Interviewer: The target is an archaeal dinitrogenase iron-molybdenum cofactor biosynthesis domain-containing protein: MRVKIAIPVKDNEGLESVISDVFSRAKYFFIGELEKERLVESSIIENEYTSLEYGAGPLVIKMLKDKGVKVVATREIGMGASSLLKSYGIKRIQASEGTTVKELIKLIQREL

The starting antibody Fv has heavy (HC) and light (LC) chains, each numbered sequentially: VH: EVQLVESGGGLVKPGGSLKLSCTASGFTLRDSPMSWVRQTPEKRLEWVAFINEKVNFEYYPDTVKGRFTISRDNAENTLYLQMSSLKSEDTAIYYCARLGKKLKMYWGLGTTLTVSS VL: DIQMTQSPSSLSASLGGRVTITCKASQDIYKYLAWYQHKPGKGPRLLIHYASSLQPGIPSRFSGSGSGRDYSFSISNLEPEDVATYYCLQKLDFDSFGAGTKLELK

The two are predicted to dock like this:
Amino acid sequence: MRVKIAIPVKDNEGLESVISDVFSRAKYFFIGELEKERLVESSIIENEYTSLEYGAGPLVIKMLKDKGVKVVATREIGMGASSLLKSYGIKRIQASEGTTVKELIKLIQREL
Amino acid sequence: EVQLVESGGGLVKPGGSLKLSCTASGFTLRDSPMSWVRQTPEKRLEWVAFINEKVNFEYYPDTVKGRFTISRDNAENTLYLQMSSLKSEDTAIYYCARLGKKLKMYWGLGTTLTVSS
Amino acid sequence: DIQMTQSPSSLSASLGGRVTITCKASQDIYKYLAWYQHKPGKGPRLLIHYASSLQPGIPSRFSGSGSGRDYSFSISNLEPEDVATYYCLQKLDFDSFGAGTKLELK
């Protein structure tokens, strides 16, 4: 069974990319597919909503839902963002500052 | 000239319904997310509804969820807010807003809703 | 929701004077904060985005600063047209306004 994950990241450095301090305003998203215990597909996409004046949160979360994302790893987020993720059945794992995508994938795999 | 003009405000009793309209001129709505924002008598600004440009996503704060519905008609260049089960707390000036793609957000002139017995 | 505490709720100041308005967020908002001016009968006007960046066409007597949870907005050399209500807006994930500050001239 494949599980699609998303991680907001500061840069486009693949598995060495570092989690973004912010969620909806992150410059990039790492998108990965996990099958059993393996990362089978991945990409980093540029966030089209980072410069919106208003409404970035709802639009980013809708975008992730539409891509079939089931798990996100984030830094601290507000209750509005957390609640909307939950309503879409997207599990959120809280991450520490400076954590890499590689480290977060291991955390996500343990939580599945 | 870019304009957003709201209409449809008025006096309504608690429990009543009202539909607001916002017509754009000088630009088209189809490429922008849109929102309704209200200013209460206490001068607080509160976001009340959001709709994306693709017309497949709407979002509302808990204070109005289930009572307010945002919609848009891109062919008529018009945004709507259908309000039902109105409460005195919904008394406000309602603005439509075009969410800026880079730096510019446009606001309408506002239309007033009063909910009182 | 990220709560914005805006102070003061109202101000009176003299022409040519200086005023400062503050907003405190309930969590770090990483400078994703804007300042708006609102006058009756008009839509809100964006003055400052990203905590300190002045919008084109806005006079330099308007300024903003801050980081983390603590943000400030100032108007120097007050003019009659500055009579308005001023709002901060955090726009990190889900946007919320401060309660507003009504500015009047003495």

Designer: Every structure and binding effect here is predicted rather than measured.

Interviewer: How would you classify the combined effect of HC leucine 103 to valine, LC leucine 92 to tyrosine and LC phenylalanine 94 to tyrosine?

Designer: Predicted binding decreases sharply. Originally, HC Leu103 grazes target Glu53, LC Leu92 contacts target Val22 and Arg25, and LC Phe94 nestles among target helix residues including Pro58 and Leu84. The mutant has no reliable pose, and this step cannot single out a cause. The start remains the running best.

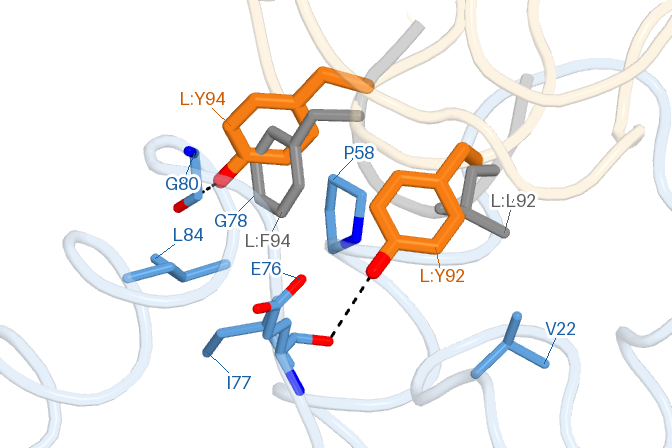
LC phenylalanine 94 and leucine 92 to tyrosine near target Val22, Pro58 and Leu84, with old side chains gray, new ones orange and target residues blue. The close-ups each come from a single predicted structure, whose polar contacts are dashed; the discussion ignores those that don't recur across predictions.

Interviewer: Does HC leucine 103 to lysine damage the interface?

Designer: No, it is predicted to benefit binding, and joins the running best. Both residues only brush target Glu53. Lysine may attract that acid from a distance, but the contacts don't explain the gain.

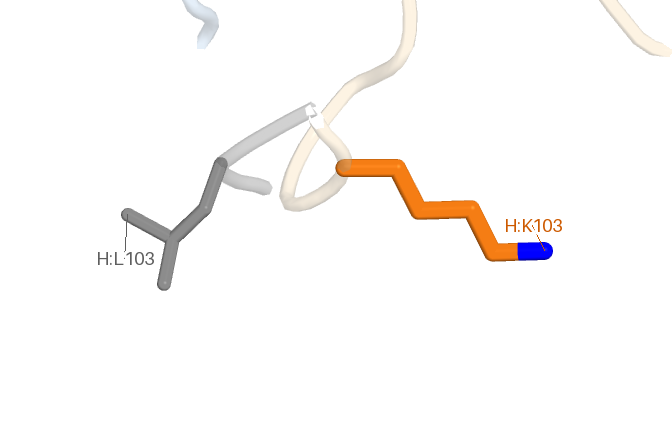
HC leucine 103 to lysine, with the old binder overlaid on the new pose and no target residue close enough to draw.

Interviewer: Is binding preserved, improved or reduced following LC aspartate 93 to tyrosine?

Designer: Greatly reduced in the prediction, so aspartate stays. It hydrogen-bonds to the side chain and backbone of target Ser24, while its own backbone bonds to that of target Gly57. Tyrosine yields no dependable pose, perhaps because it cannot reproduce that network.

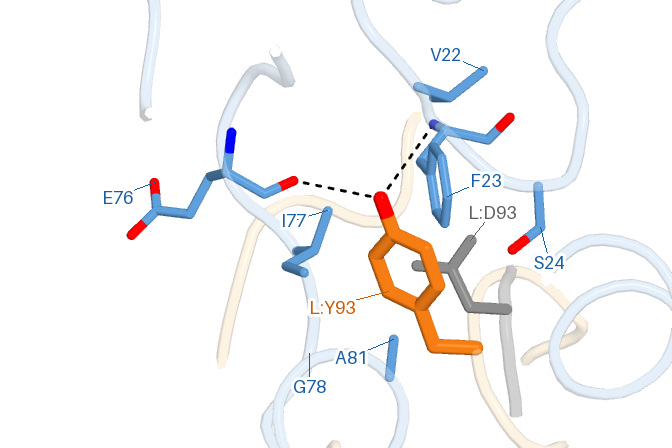
LC aspartate 93 to tyrosine, near target Phe23 and Ser24.

Interviewer: What is the effect of LC tyrosine 30 to leucine?

Designer: Modelled binding decreases, and tyrosine is kept. Its ring covers target Asp21 and Val22, whereas leucine reaches only Asp21. LC hydrogen bonds to target Arg25 and the Ser24 backbone also disappear, and new HC contacts apparently don't compensate.

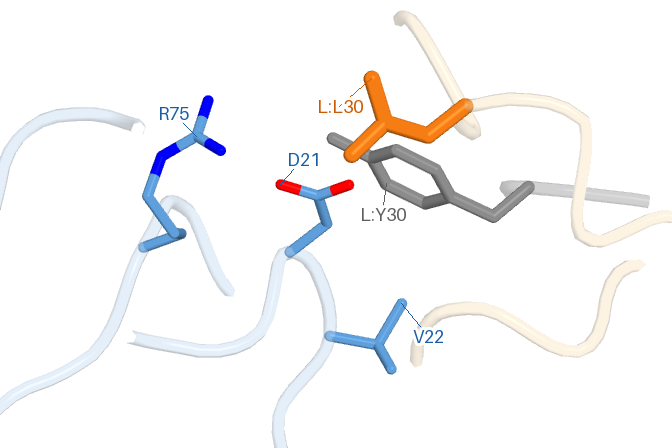
LC tyrosine 30 to leucine, beside target Asp21, Val22 and Arg75.

Interviewer: Would LC aspartate 93 to serine harm the interface?

Designer: Yes, computed binding suffers badly, so it is dropped. Serine loses the bonds to target Ser24 and Gly57 and merely skims Gly78 and Ala81. Neighboring LC Leu92 also loses its backbone bond to target Arg25. Being small and polar seems insufficient.

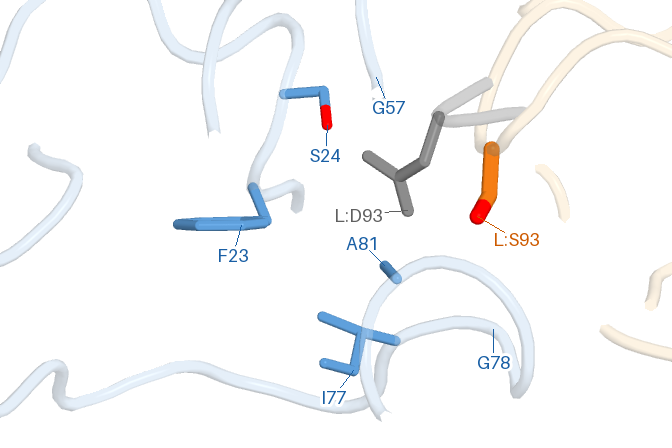
LC aspartate 93 to serine, with target Ser24, Gly57, Gly78 and Ala81.

Interviewer: How does binding fare with HC phenylalanine 57 to tyrosine, HC glycine 100 to isoleucine and LC lysine 91 to tyrosine?

Designer: It is predicted to be roughly preserved, leaving the running best unchanged. HC Tyr57 retains target Pro58 and Lys62 but loses Tyr88. HC position 100 makes no lasting contact either way. LC Tyr91 keeps the contacts with target Arg25 and Glu53 and adds packing against Arg25. The individual effects could be small or could cancel.

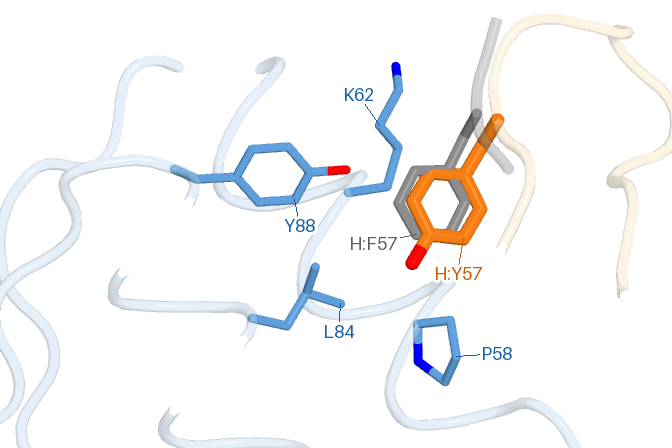
HC phenylalanine 57 to tyrosine, near target Pro58, Lys62 and Tyr88.

Interviewer: How would you classify LC phenylalanine 94 to tyrosine alone?

Designer: As a large predicted decrease, so phenylalanine stays. It fits against target Gly57, Pro58, Gly80, Ala81 and Leu84, while tyrosine gives no credible pose. That largely nonpolar patch probably cannot accommodate a hydroxyl. This mutation alone could account for the first step's result.

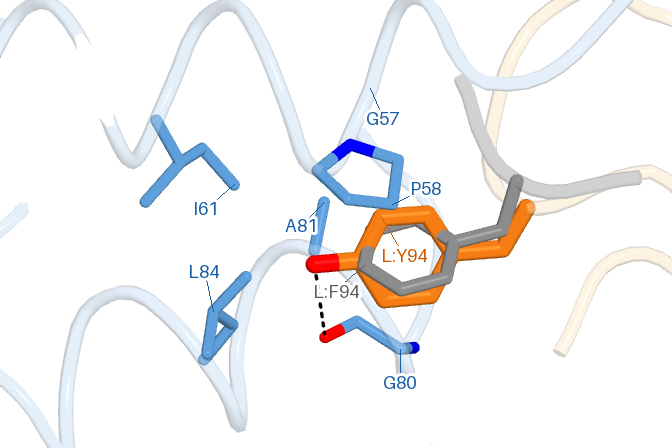
LC phenylalanine 94 to tyrosine, among target Pro58, Ile61, Ala81 and Leu84.

Interviewer: Can you tell me whether LC aspartate 93 to tryptophan damages the interface?

Designer: Binding is expected to suffer severely, and the mutation is discarded. The binder can no longer be placed reliably. A bulky ring presumably cannot replace the carboxylate's bonds to target Ser24.

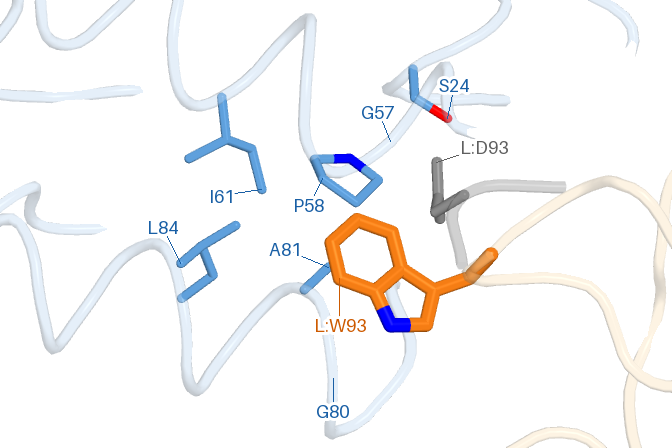
LC aspartate 93 to tryptophan, near target Ser24, Gly57 and Pro58.

Interviewer: Is binding preserved, improved or reduced with LC aspartate 93 to glutamine?

Designer: Predicted binding is much reduced, again without a trustworthy pose, so aspartate remains. Glutamine can hydrogen-bond, but it is longer and uncharged, suggesting that reach or charge matters at target Ser24.

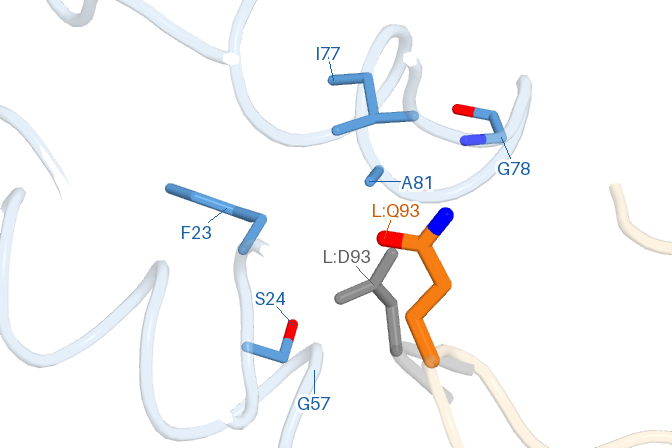
LC aspartate 93 to glutamine, beside target Phe23, Ser24 and Gly57.

Interviewer: And the effect of LC aspartate 93 to glycine?

Designer: Computed binding decreases, so the running best stands. Glycine loses the bonds to target Ser24 and hardly meets Gly57, and the LC Leu92 bond to target Arg25 goes too. The contacts don't explain why it costs less than serine.

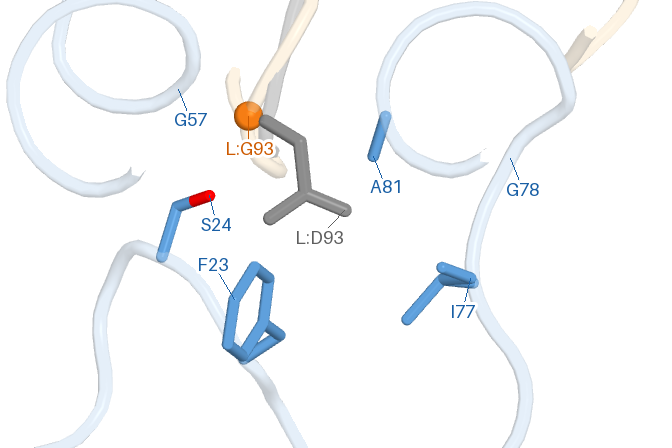
LC aspartate 93 to glycine, with target Ser24 and Gly57.

Interviewer: Does HC phenylalanine 57 to isoleucine hurt the interface?

Designer: Yes, modelled binding suffers, and phenylalanine is retained. Its ring rests against target Pro58, Lys62 and Tyr88, while isoleucine finds no consistent contact. Since tyrosine also reaches Pro58 and Lys62, spanning this gap may take a ring's length.

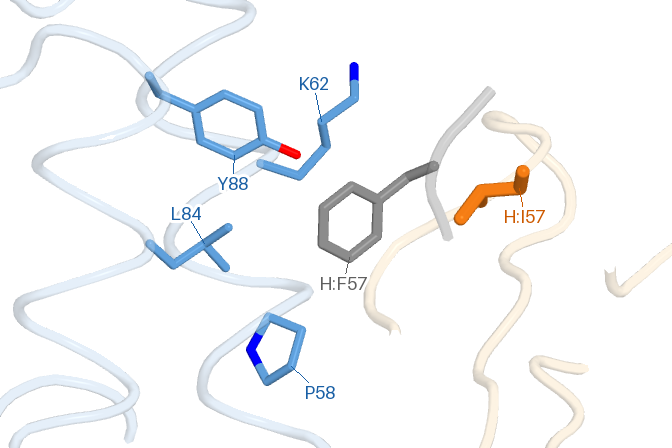
HC phenylalanine 57 to isoleucine, near target Pro58, Lys62 and Tyr88.

Interviewer: What happens to binding following LC tyrosine 32 to aspartate?

Designer: It falls steeply in the prediction, so tyrosine stays. The ring lies against target Arg25, which aspartate scarcely reaches despite its opposite charge. The LC Leu92 bond to that arginine is lost, and HC Glu53 comes near the like-charged target Glu48. Arginine seems to prefer an aromatic face here.

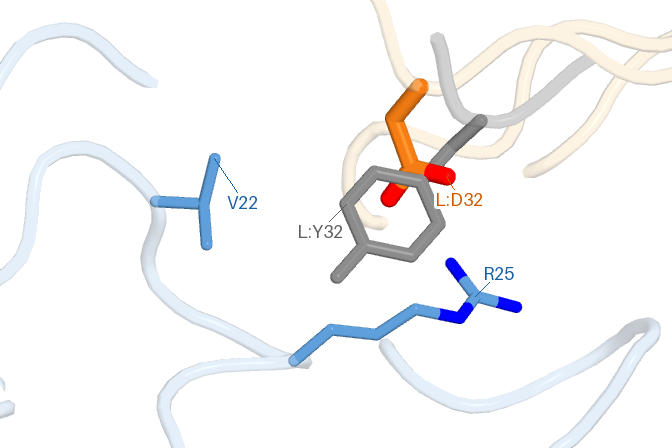
LC tyrosine 32 to aspartate, beside target Val22 and Arg25.

Interviewer: How would you classify LC leucine 92 to tyrosine alone?

Designer: Predicted binding is about unchanged, and leucine is kept. Tyrosine still touches target Val22 and adds bonds to the Asp21 and Glu76 backbones. However, the bond to target Arg25 goes, as does that from LC Asp93 to the target Ser24 backbone. Gains and losses may balance.

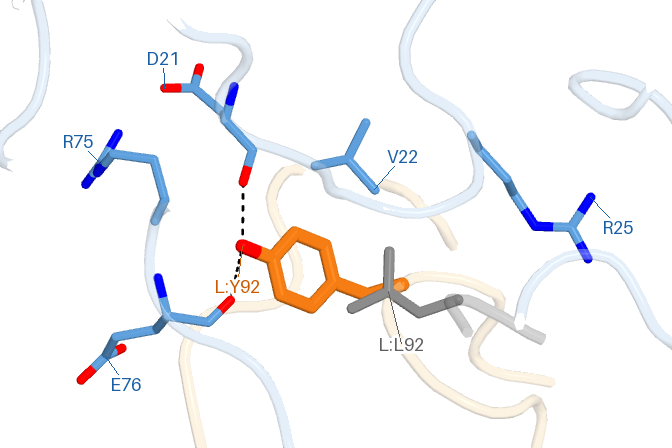
LC leucine 92 to tyrosine, among target Asp21, Val22, Arg25 and Glu76.

Interviewer: Would LC lysine 91 to proline damage the interface?

Designer: No, binding is expected to benefit, making this the running best. Proline gives up packing against target Glu53 but keeps the backbone bond to Arg25. It may steady the loop. Removing a positive charge near that arginine could also help, though the earlier combination with tyrosine here shows no net gain.

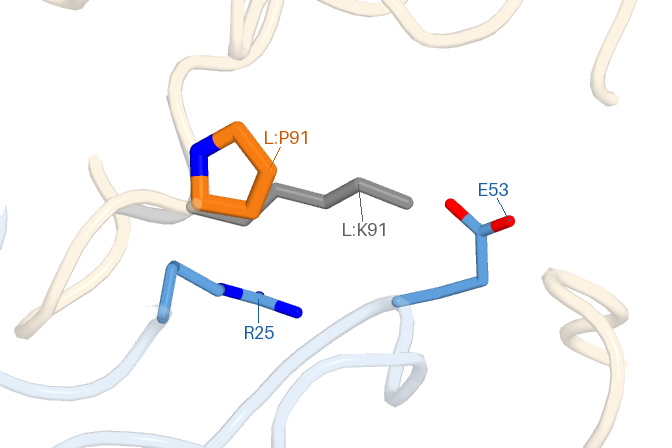
LC lysine 91 to proline, near target Arg25 and Glu53.

Interviewer: Is binding preserved, improved or reduced following HC leucine 99 to isoleucine, HC lysine 101 to phenylalanine and LC aspartate 95 to leucine?

Designer: Improved in the prediction, and all three carry forward. HC Ile99 keeps target Tyr54 and adds Leu52. HC Phe101 also meets that leucine, where lysine had no stable contact. LC Leu95 loses aspartate's bond to the target Gly55 backbone but stays against Tyr54. Broader nonpolar packing plausibly helps, though no single mutation can take the credit.

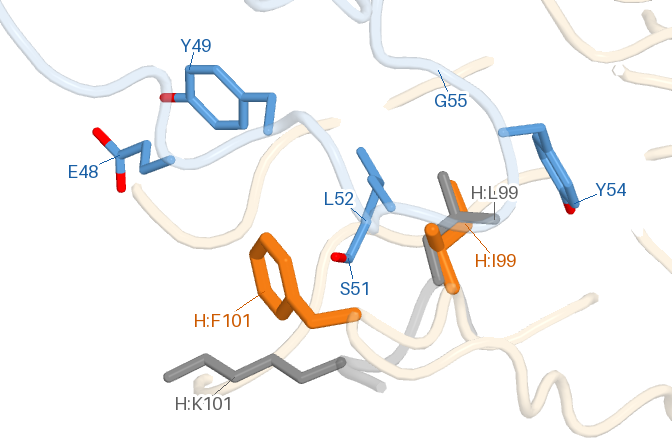
HC leucine 99 to isoleucine and lysine 101 to phenylalanine, near target Leu52 and Tyr54.

Interviewer: Which design is best overall?

Designer: The one carrying HC Ile99, Phe101 and Lys103 with LC Pro91 and Leu95. Its interface is confidently modelled, and its predicted binding is far better than the start's: VH: EVQLVESGGGLVKPGGSLKLSCTASGFTLRDSPMSWVRQTPEKRLEWVAFINEKVNFEYYPDTVKGRFTISRDNAENTLYLQMSSLKSEDTAIYYCARIGFKKKMYWGLGTTLTVSS VL: DIQMTQSPSSLSASLGGRVTITCKASQDIYKYLAWYQHKPGKGPRLLIHYASSLQPGIPSRFSGSGSGRDYSFSISNLEPEDVATYYCLQPLDFLSFGAGTKLELK

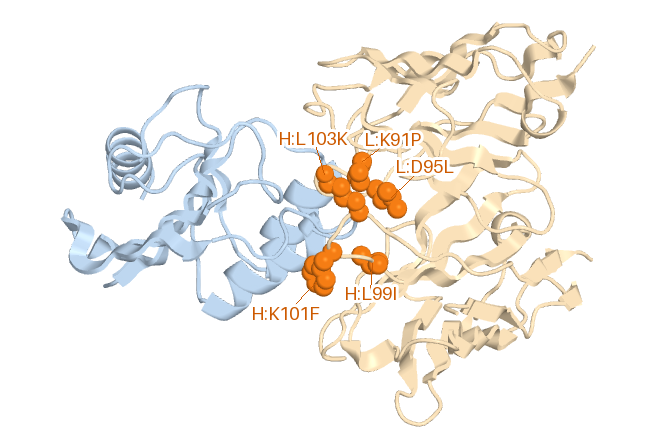
The final complex, with the target pale blue, the binder pale orange and side chains that differ from the start as orange spheres.

Interviewer: What does this target want from a binder?

Designer: The predictions favor LC Asp93 for hydrogen bonding to target Ser24 and Gly57, and LC Phe94 for the nonpolar patch around target Pro58 and Leu84. They favor aromatic rings at LC 32 against target Arg25, at LC 30 over target Asp21 and Val22, and at HC 57 against target Pro58 and Lys62. They also prefer proline at LC 91, lysine at HC 103 and, as a group, hydrophobic residues at HC 99, HC 101 and LC 95 around target Leu52 and Tyr54. They argue against replacing LC Asp93, adding a hydroxyl to LC Phe94, or trading those contacting rings for shorter side chains.